Scientist: Which surface of the target, a bacterial YCII-related domain-containing protein, does this nanobody cover?

The target sequence is: MTTLFAIHALDRDGALPVRLAHYDAHKAFLSDTSAHGVRIVMSGPLMSDDGEAMIGSLFLVEAPDRSHVEAFNRADPFHAAGIWRAVTITRFLRRQG

The starting nanobody is: QVQLVESGGGLVQAGGSLRLSCAASGSISSIHNIGWYRQAPGKQRELVAAITRKGKLGYGDFVKGRFTISRGNAKNTVYLQMNSLSVEDTAVYYCAANVNGEDGMFDTYWGQGTQVTVSS

Folding the sequences together gives this model.
């Protein structure tokens, strides 16, 4: 049985160059999530209201429990690169979509 | 599709300067950011500098104020002014454009690269 979790990550000030420097690694990490026991339902950058700046990352994932999601998040090259100032992982119940 | 053509590479003595140019063509209205990456033999490719559609700049940590990215009035040309070059700056320099893809990830388009060689 799997459960949905939302990962809401907000960038530090000045994160743009660090995001770009690690983007290829991040993309590669997301393309093979089965080793972490996680399936990405959707993900993408959080954007400023004008749509021009990436200000964070949002993931909706399936995983057996919170600890798998925490391990998945720690394994993301963006995490090691120190891009995010705040990460919140919250269980999500899909009612629509 | 985006096509990128770099120029301006070459041989330069340590302490010298070079200016790289990148001309973008094709679906250029789709570009979120464009910039320069470099790769030295045996090393991972790393960000040098990038500029977004509205002009927000980002530089790799190693740049330390020595390089400047700018955009030309001809719209889809970006320049990299490289000053105070050292042997550690020797690498192939690639222009790259990130375009928002259908899945929310960037589709990245790369130029062929231009060699920069810094001699001591």
């Amino acid at each position: 049985m799997t459960t949905l979790f939302a990962i809401h990550a907000l960038d530090r000030d000045g994160a743009l160059p660090v995001r770009l420097a690690h983007y290829d690694a991040h993309k590669a990490f997301l393309s093979d999530t089965s080793a972490h026991g996680v399936r990405i339902v959707m993900s993408g950058p959080l954007m400023s209201d004008d749509g021009e700046a990436m200000i964070g990352s949002l993931f909706l994932v399936e995983a057996p429990d919170r600890s798998h999601v925490e391990a998945f998040n720690r394994a993301d090259p963006f995490h090691a690169a120190g891009i995010w100032r705040a990460v919140t992982i919250t269980r999500f119940l899909r009612r629509q979509g | 599709q985006v096509q990128l053509v770099e120029s301006g590479g070459g041989l330069v003595q340590a302490g010298g300067s070079l200016r790289l140019s990148c001309a973008a063509s094709g679906s250029i209205s789709s570009i979120h950011n464009i910039g320069w990456y470099r790769q030295a033999p045996g090393k991972q490719r790393e960000l040098v500098a990038a500029i977004t559609r509205k002009g927000k700049l980002g530089y790799g940590d190693f740049v330390k104020g020595r390089f400047t990215i700018s955009r030309g009035n001809a719209k889809n040309t970006v320049y990299l002014q490289m000053n105070s070059l050292s042997v550690e700056d020797t690498a192939v320099y690639y222009c790259a454009a990130n375009v928002n893809g259908e899945d929310g990830m960037f589709d990245t388009y790369w130029g062929q690269g231009t060699q920069v060689t810094v001699s001591s």

Colleague: It covers a helical face and a nearby loop. Numbering each chain sequentially, with no antibody scheme, binder Leu47 rests against target Pro17, Leu20 and Ala21, while CDR3 meets target Tyr23 and Lys27. CDR1 and CDR2 reach the target loop at Glu52. All structures and outcomes here are model predictions, untested by experiment. Each round is compared with the parent sequence, the best-ranked design up to that point.

Scientist: What happens with G104S in CDR3?

Colleague: Binder Gly104 only grazes target Pro45. The serine variant underperforms in silico and has no reliable placement on the target. Glycine may allow a loop shape that other residues resist, but so faint a contact explains little.

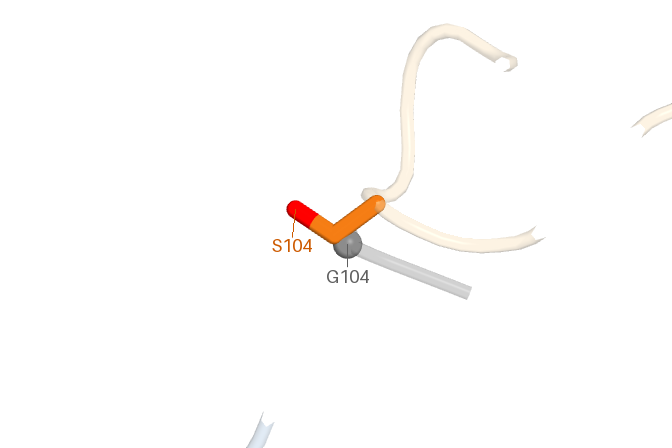
The G104S site, with no target residue near enough to draw; close-ups show the old side chain in gray, the new one in orange and target residues in blue. The close-ups each come from a single predicted structure, whose polar contacts are dashed; the text counts only contacts that most of the models share.

Scientist: And Y59S+M105V+F106D?

Colleague: Binder Tyr59 brushes target Pro17, and Met105 lies against target Tyr23, Lys27 and Leu30. Binder Phe106 contacts target Tyr23 and Met54, while its backbone hydrogen-bonds to Tyr23 and Lys27. This combination underperforms in silico, leaving the binding mode uncertain. Burying aspartate among nonpolar groups could be costly, though the substitutions aren't separated.

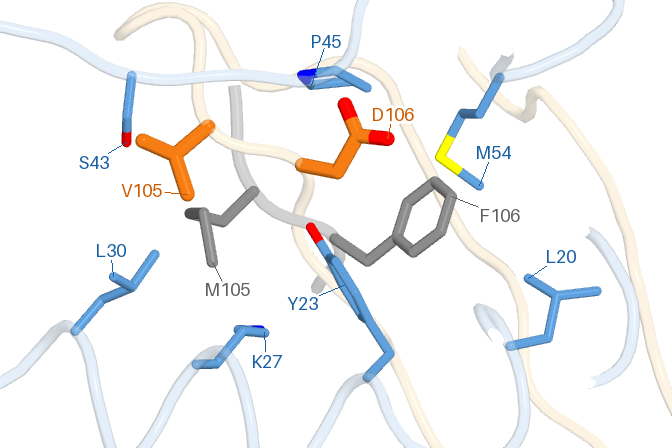
F106D and M105V, shown with target Tyr23, Lys27, Leu30 and Met54.

Scientist: How does T52S+G58E+D103A fare?

Colleague: The original contacts are all faint: binder Thr52 with target Leu16, Gly58 with target Pro17, and Asp103 with target Ser43. In silico it underperforms the parent sequence, and no dependable complex emerges. Glutamate may suit the nonpolar patch around Pro17 poorly, but that is only an inference.

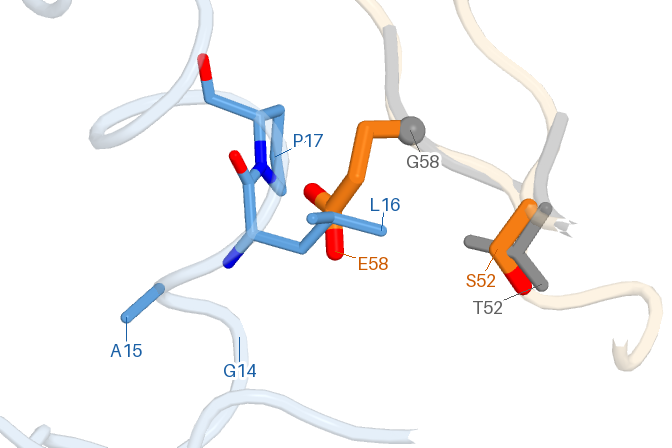
G58E and T52S laid onto the parent's pose, near target Leu16 and Pro17.

Scientist: What about K56E+F106H?

Colleague: Binder Lys56 just reaches target Leu16, and the Phe106 ring sits against target Tyr23 and Met54. The pair underperforms in silico, with no trustworthy new contacts. Either the charge reversal or the more polar ring might be responsible.

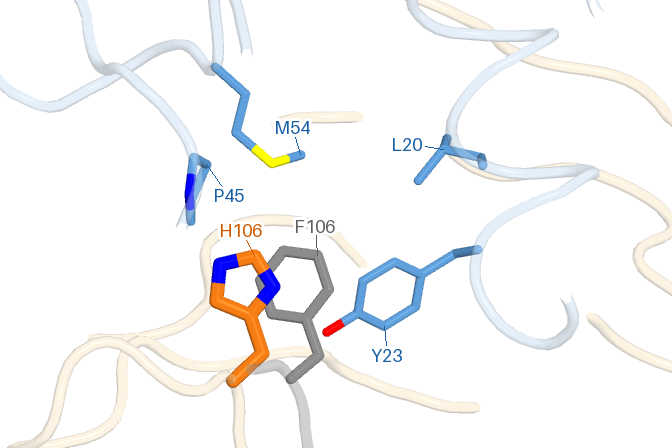
F106H among target Leu20, Tyr23, Pro45 and Met54.

Scientist: What does T108G do alone?

Colleague: Binder Thr108, in CDR3, makes marginal contact with target Tyr23. Glycine there underperforms in silico, and the nanobody's position becomes unclear. Added flexibility could unsettle CDR3, since there is little direct contact to lose.

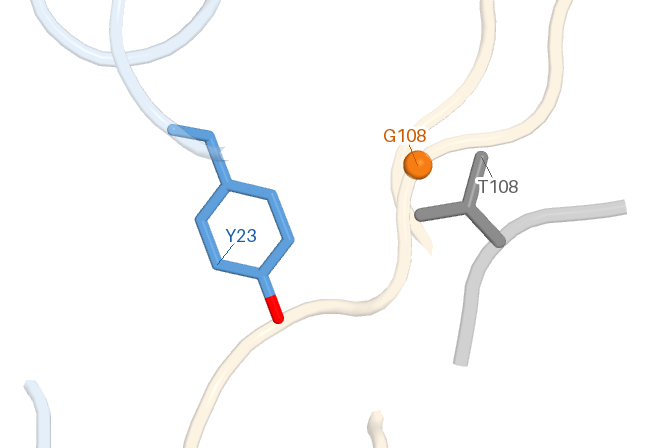
T108G beside target Tyr23.

Scientist: And in CDR1, H32Y+N33L?

Colleague: Binder His32 hydrogen-bonds to the backbone of target Glu52, and Asn33 leans on target Leu20. Replacing both gives a variant that underperforms in silico and lacks a convincing fit. Tyrosine is longer than histidine and may be unable to reproduce that bond, though the leucine could also matter.

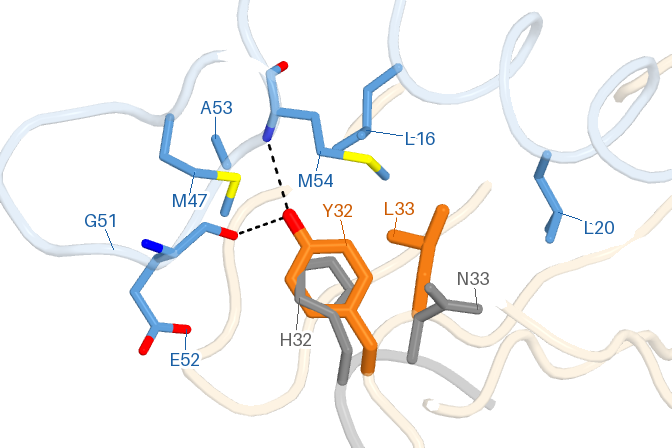
H32Y and N33L with target Leu20 and the loop from Gly51 to Met54.

Scientist: What comes of G104I+F106W?

Colleague: Binder Gly104 skims target Pro45, while Phe106 meets target Tyr23, Lys27 and Met54. This round underperforms in silico, without a settled orientation. Both substitutions add bulk, which may crowd CDR3 against the target.

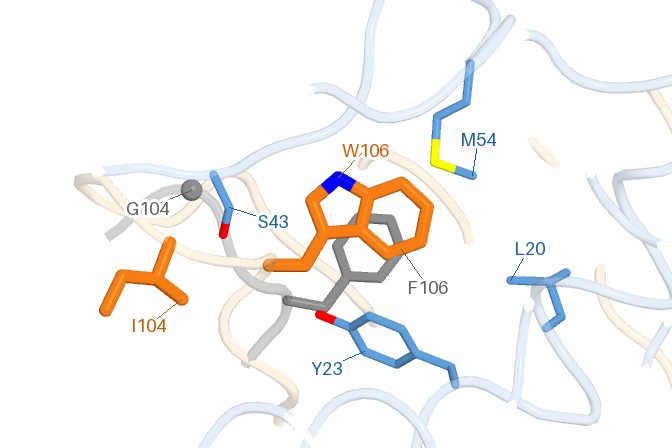
F106W and G104I near target Leu20, Tyr23, Ser43 and Met54.

Scientist: How about M105G by itself?

Colleague: Binder Met105 lies along target Tyr23, Lys27 and Leu30. With glycine, the design underperforms in silico and cannot be placed reliably. Removing the side chain gives up its contacts and loosens the backbone, and either could hurt. That doesn't establish a need for methionine specifically.

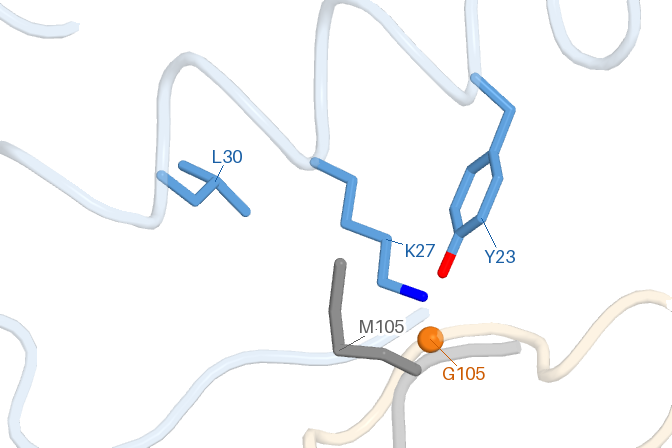
M105G facing target Tyr23, Lys27 and Leu30.

Scientist: What is predicted for K54Y+L57F+F106L?

Colleague: Binder Lys54 rests on target Glu52, Leu57 has no consistent partner, and Phe106 sets its ring against target Tyr23 and Met54. Together the substitutions underperform in silico, with the interface unresolved. Losing a positive charge beside the target's acidic loop is a possible cause, but no single change can be blamed.

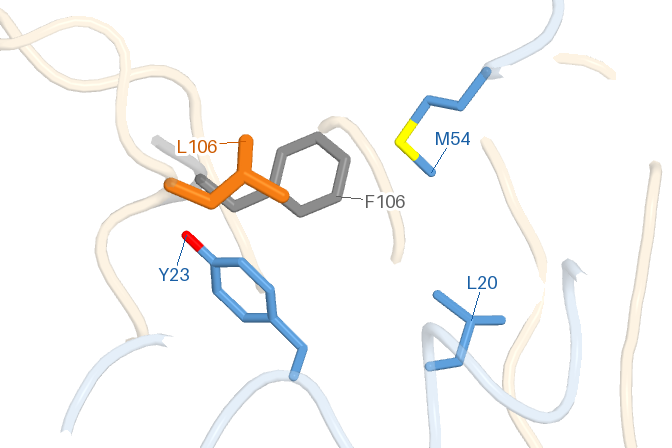
F106L with target Leu20, Tyr23 and Met54.

Scientist: And H32F+T52S+G104K?

Colleague: Binder His32 bonds to the backbone of target Glu52, while Thr52 and Gly104 lightly touch target Leu16 and Pro45, respectively. The variant underperforms in silico and yields no credible arrangement. Phenylalanine's ring cannot make histidine's hydrogen bond, and lysine may strain the loop where glycine sat; either might contribute.

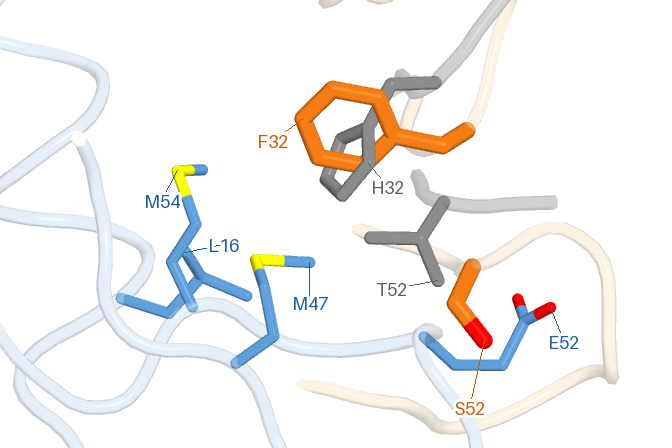
H32F and T52S near target Leu16, Met47, Glu52 and Met54.

Scientist: Where does T108Y rank?

Colleague: Binder Thr108 sits at the edge of target Tyr23. Tyrosine underperforms in silico, as glycine does, and its contacts are uncertain. Perhaps threonine's compact, branched shape suits this part of CDR3 better than either extreme of size.

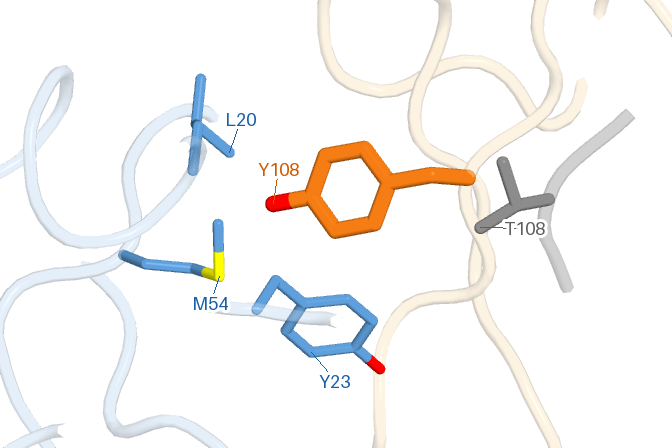
T108Y alongside target Leu20, Tyr23 and Met54.

Scientist: What about N98Y+G104Y+F106L?

Colleague: Binder Asn98 grazes target Leu20, Gly104 grazes target Pro45, and Phe106 engages target Tyr23, Lys27 and Met54. In silico, the set underperforms, with no well-defined complex. The added tyrosines may be too bulky for CDR3, although their effect can't be separated from the leucine's.

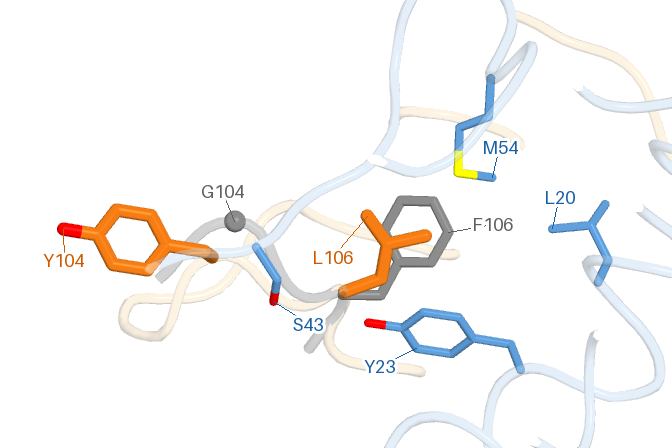
F106L and G104Y with target Leu20, Tyr23, Ser43 and Met54.

Scientist: And K56R+G58I+M105D?

Colleague: Binder Lys56 and Gly58 brush target Leu16 and Pro17, respectively, and Met105 lies against target Tyr23, Lys27 and Leu30. This variant outperforms in silico by a large margin and becomes the parent sequence.

Binder Arg56 forms a salt bridge with target Asp50 and contacts Ala53. Binder Ile58 covers target Leu16, Pro17 and Leu20, while Asp105 hydrogen-bonds to target Tyr23 and rests against Lys27. Elsewhere, binder His32 moves its hydrogen bond to the backbone of target Gly51 and now leans on Glu52. Binder Tyr37 picks up target Leu20 as binder Asn33 lets go of it, and binder Leu47 loses target Ala21. The gain plausibly comes from covering a nonpolar patch and matching charges on either side, but the credit belongs to the set.

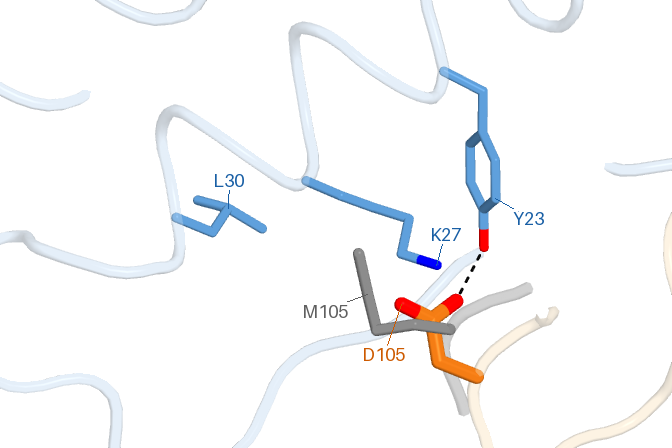
M105D facing target Tyr23, Lys27 and Leu30.

Scientist: From that parent, what does I58T+N98L do?

Colleague: Binder Ile58 contacts target Leu16, Pro17 and Leu20, and Asn98 just reaches that same Leu20. The pair outperforms the parent sequence in silico, so both substitutions are carried forward.

Binder Thr58 keeps target Leu16 and Pro17 but gives up Leu20, and Leu98 lightly touches target Leu20 and Met54. Binder Phe106 gains contact with Met47 on a target strand, while the backbone of binder Lys54 loses a hydrogen bond that it makes to target Glu52 in the parent. Leucine may suit its nonpolar surroundings better than asparagine, though the contacts don't clearly explain the gain.

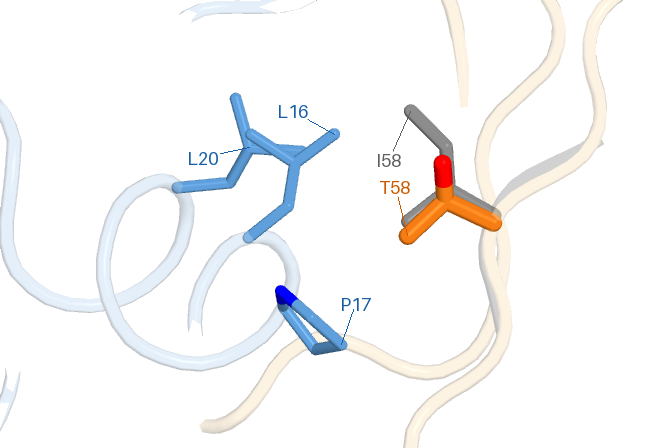
I58T beside target Leu16, Pro17 and Leu20.

Scientist: What happens with F106L alone?

Colleague: Here binder Phe106 lies against target Tyr23, Met47 and Met54, with its backbone bonded to target Lys27. Leucine outperforms it in silico and joins the parent sequence.

The ring's packing is gone, but the backbone of binder Leu106 hydrogen-bonds to both target Tyr23 and Lys27. Binder Leu98 now sits against that tyrosine, while binder Asp105 loses its bond to it. Binder Lys54 regains its backbone bond to target Glu52. A smaller nonpolar side chain may let CDR3 settle more comfortably on the helix. The earlier variants containing F106L presumably suffer from their other substitutions or their different parent.

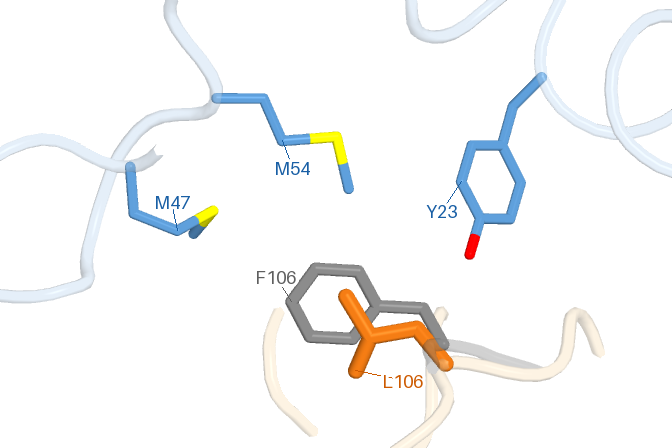
F106L among target Tyr23, Met47 and Met54.

Scientist: How does T52E+R56K fare?

Colleague: In this parent, binder Thr52 touches and hydrogen-bonds to target Glu52, and Arg56 lies over target Glu52 and Ala53. The variant underperforms heavily in silico, so the parent sequence stays.

The nanobody shifts: its new Glu52 rests on target Leu16, and its Lys56 only skims target Gly14. Binder Tyr37 bonds to the backbone of target Pro17, which binder Ala50 also contacts. Binder Lys54 swaps a hydrogen bond to the backbone of target Asp50 for a salt bridge with that residue. Meanwhile, binder His32 loses its bond to target Gly51, and binder Leu47 leaves target Leu20. Repulsion between the new glutamate and the acidic target loop could drive the shift, though losing arginine may contribute.

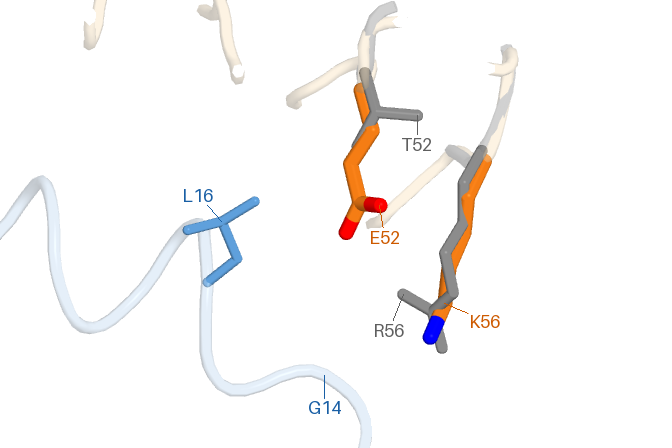
R56K and T52E near target Gly14 and Leu16, with the old binder laid onto the new pose.

Scientist: And T52R+R56V+Y59W?

Colleague: Binder Thr52 and Arg56 both meet target Glu52, with the arginine also on target Ala53, and binder Tyr59 brushes target Pro17. In silico this underperforms by a wide margin, and no reliable geometry emerges. Arginine may be too long for threonine's place despite its complementary charge, and valine may be too short to reach the loop.

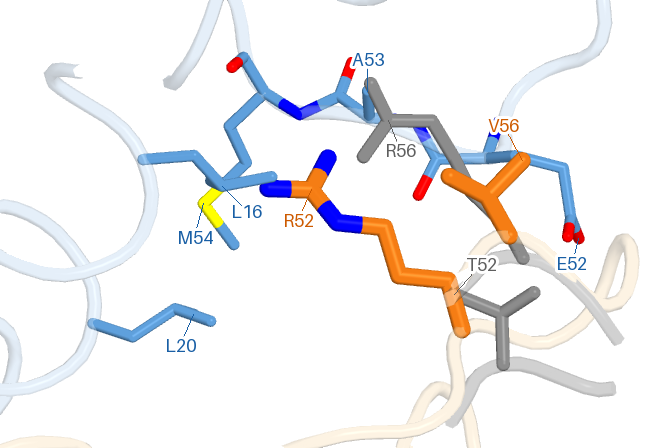
T52R and R56V laid onto the parent's pose, with target Leu16, Glu52 and Ala53.

Scientist: What about G55R+D105K?

Colleague: Binder Gly55 is in slight contact with target Glu52, and Asp105 now forms a salt bridge with target Lys27. The pair greatly underperforms in silico, with its placement uncertain. Replacing that bridge with neighboring positive charges is a likely cause, although losing glycine could also distort CDR2.

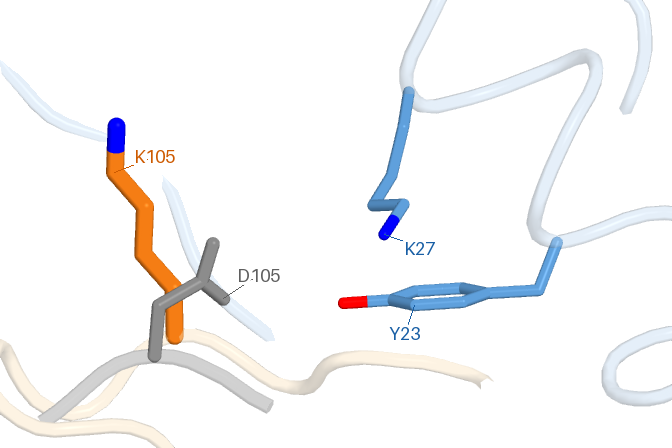
D105K beside target Tyr23 and Lys27.

Scientist: What comes of D105T+L106W+T108D?

Colleague: Binder Asp105 pairs with target Lys27, the Leu106 backbone bonds to target Tyr23 and Lys27, and Thr108 touches and hydrogen-bonds to target Asp24. This round underperforms severely in silico and gives no dependable interface. Each change could hurt: threonine removes a charge pair, tryptophan adds bulk, and aspartate brings one acid near another.

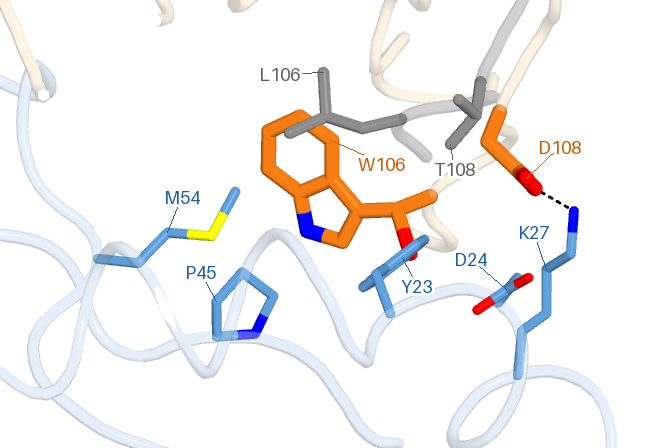
L106W and T108D with target Tyr23, Asp24, Lys27 and Met54.

Scientist: Which design ranks highest overall?

Colleague: The one carrying K56R+G58T+N98L+M105D+F106L relative to the start. It far outperforms the starting nanobody in silico, and its interface is predicted with confidence.

Its sequence is: QVQLVESGGGLVQAGGSLRLSCAASGSISSIHNIGWYRQAPGKQRELVAAITRKGRLTYGDFVKGRFTISRGNAKNTVYLQMNSLSVEDTAVYYCAALVNGEDGDLDTYWGQGTQVTVSS

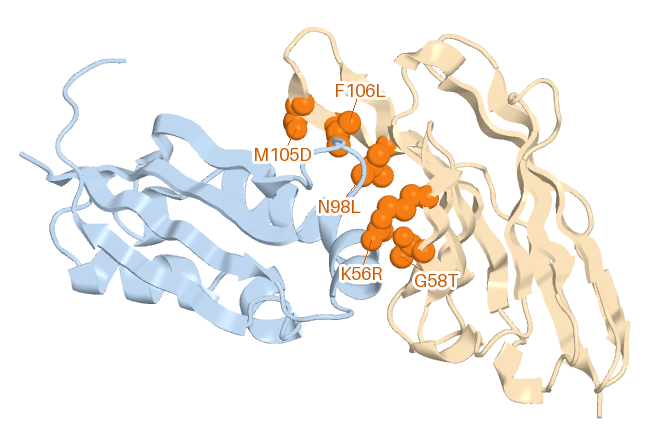
The whole final complex, with the target pale blue, the binder pale orange and side chains that differ from the start as orange spheres.

Scientist: So what does this target want from a binder?

Colleague: The predictions favor matching each patch's chemistry. On the nonpolar stretch of the helix, binder framework residues Tyr37 and Leu47 cover target Pro17, Leu20 and Ala21 between them. A modest, uncharged side chain at binder position 58, such as threonine, meets target Leu16 and Pro17.

Farther along, they favor polar partners from CDR3. Binder Asp105 and Asp107 form salt bridges with target Lys27, while binder Thr108 and framework Trp110 hydrogen-bond to target Asp24. Around target Tyr23, leucines suit binder positions 98 and 106, the first packing against it and the second bonding through its backbone. Only F106L has its benefit isolated; the other retained substitutions are supported as groups.

At the target's acidic loop, from Asp50 to Ala53, the favored binder residues are hydrogen-bonding or positive: His32, a compact Thr52, Lys54 and Arg56.

The predictions disfavor replacing binder Gly104, stripping position 105 to glycine, or putting glycine or tyrosine at 108. With less certainty, because the evidence comes from combined substitutions, they also argue against larger rings at 32, polar or very bulky residues at 106, and like charges facing target Asp24, Lys27 or Glu52.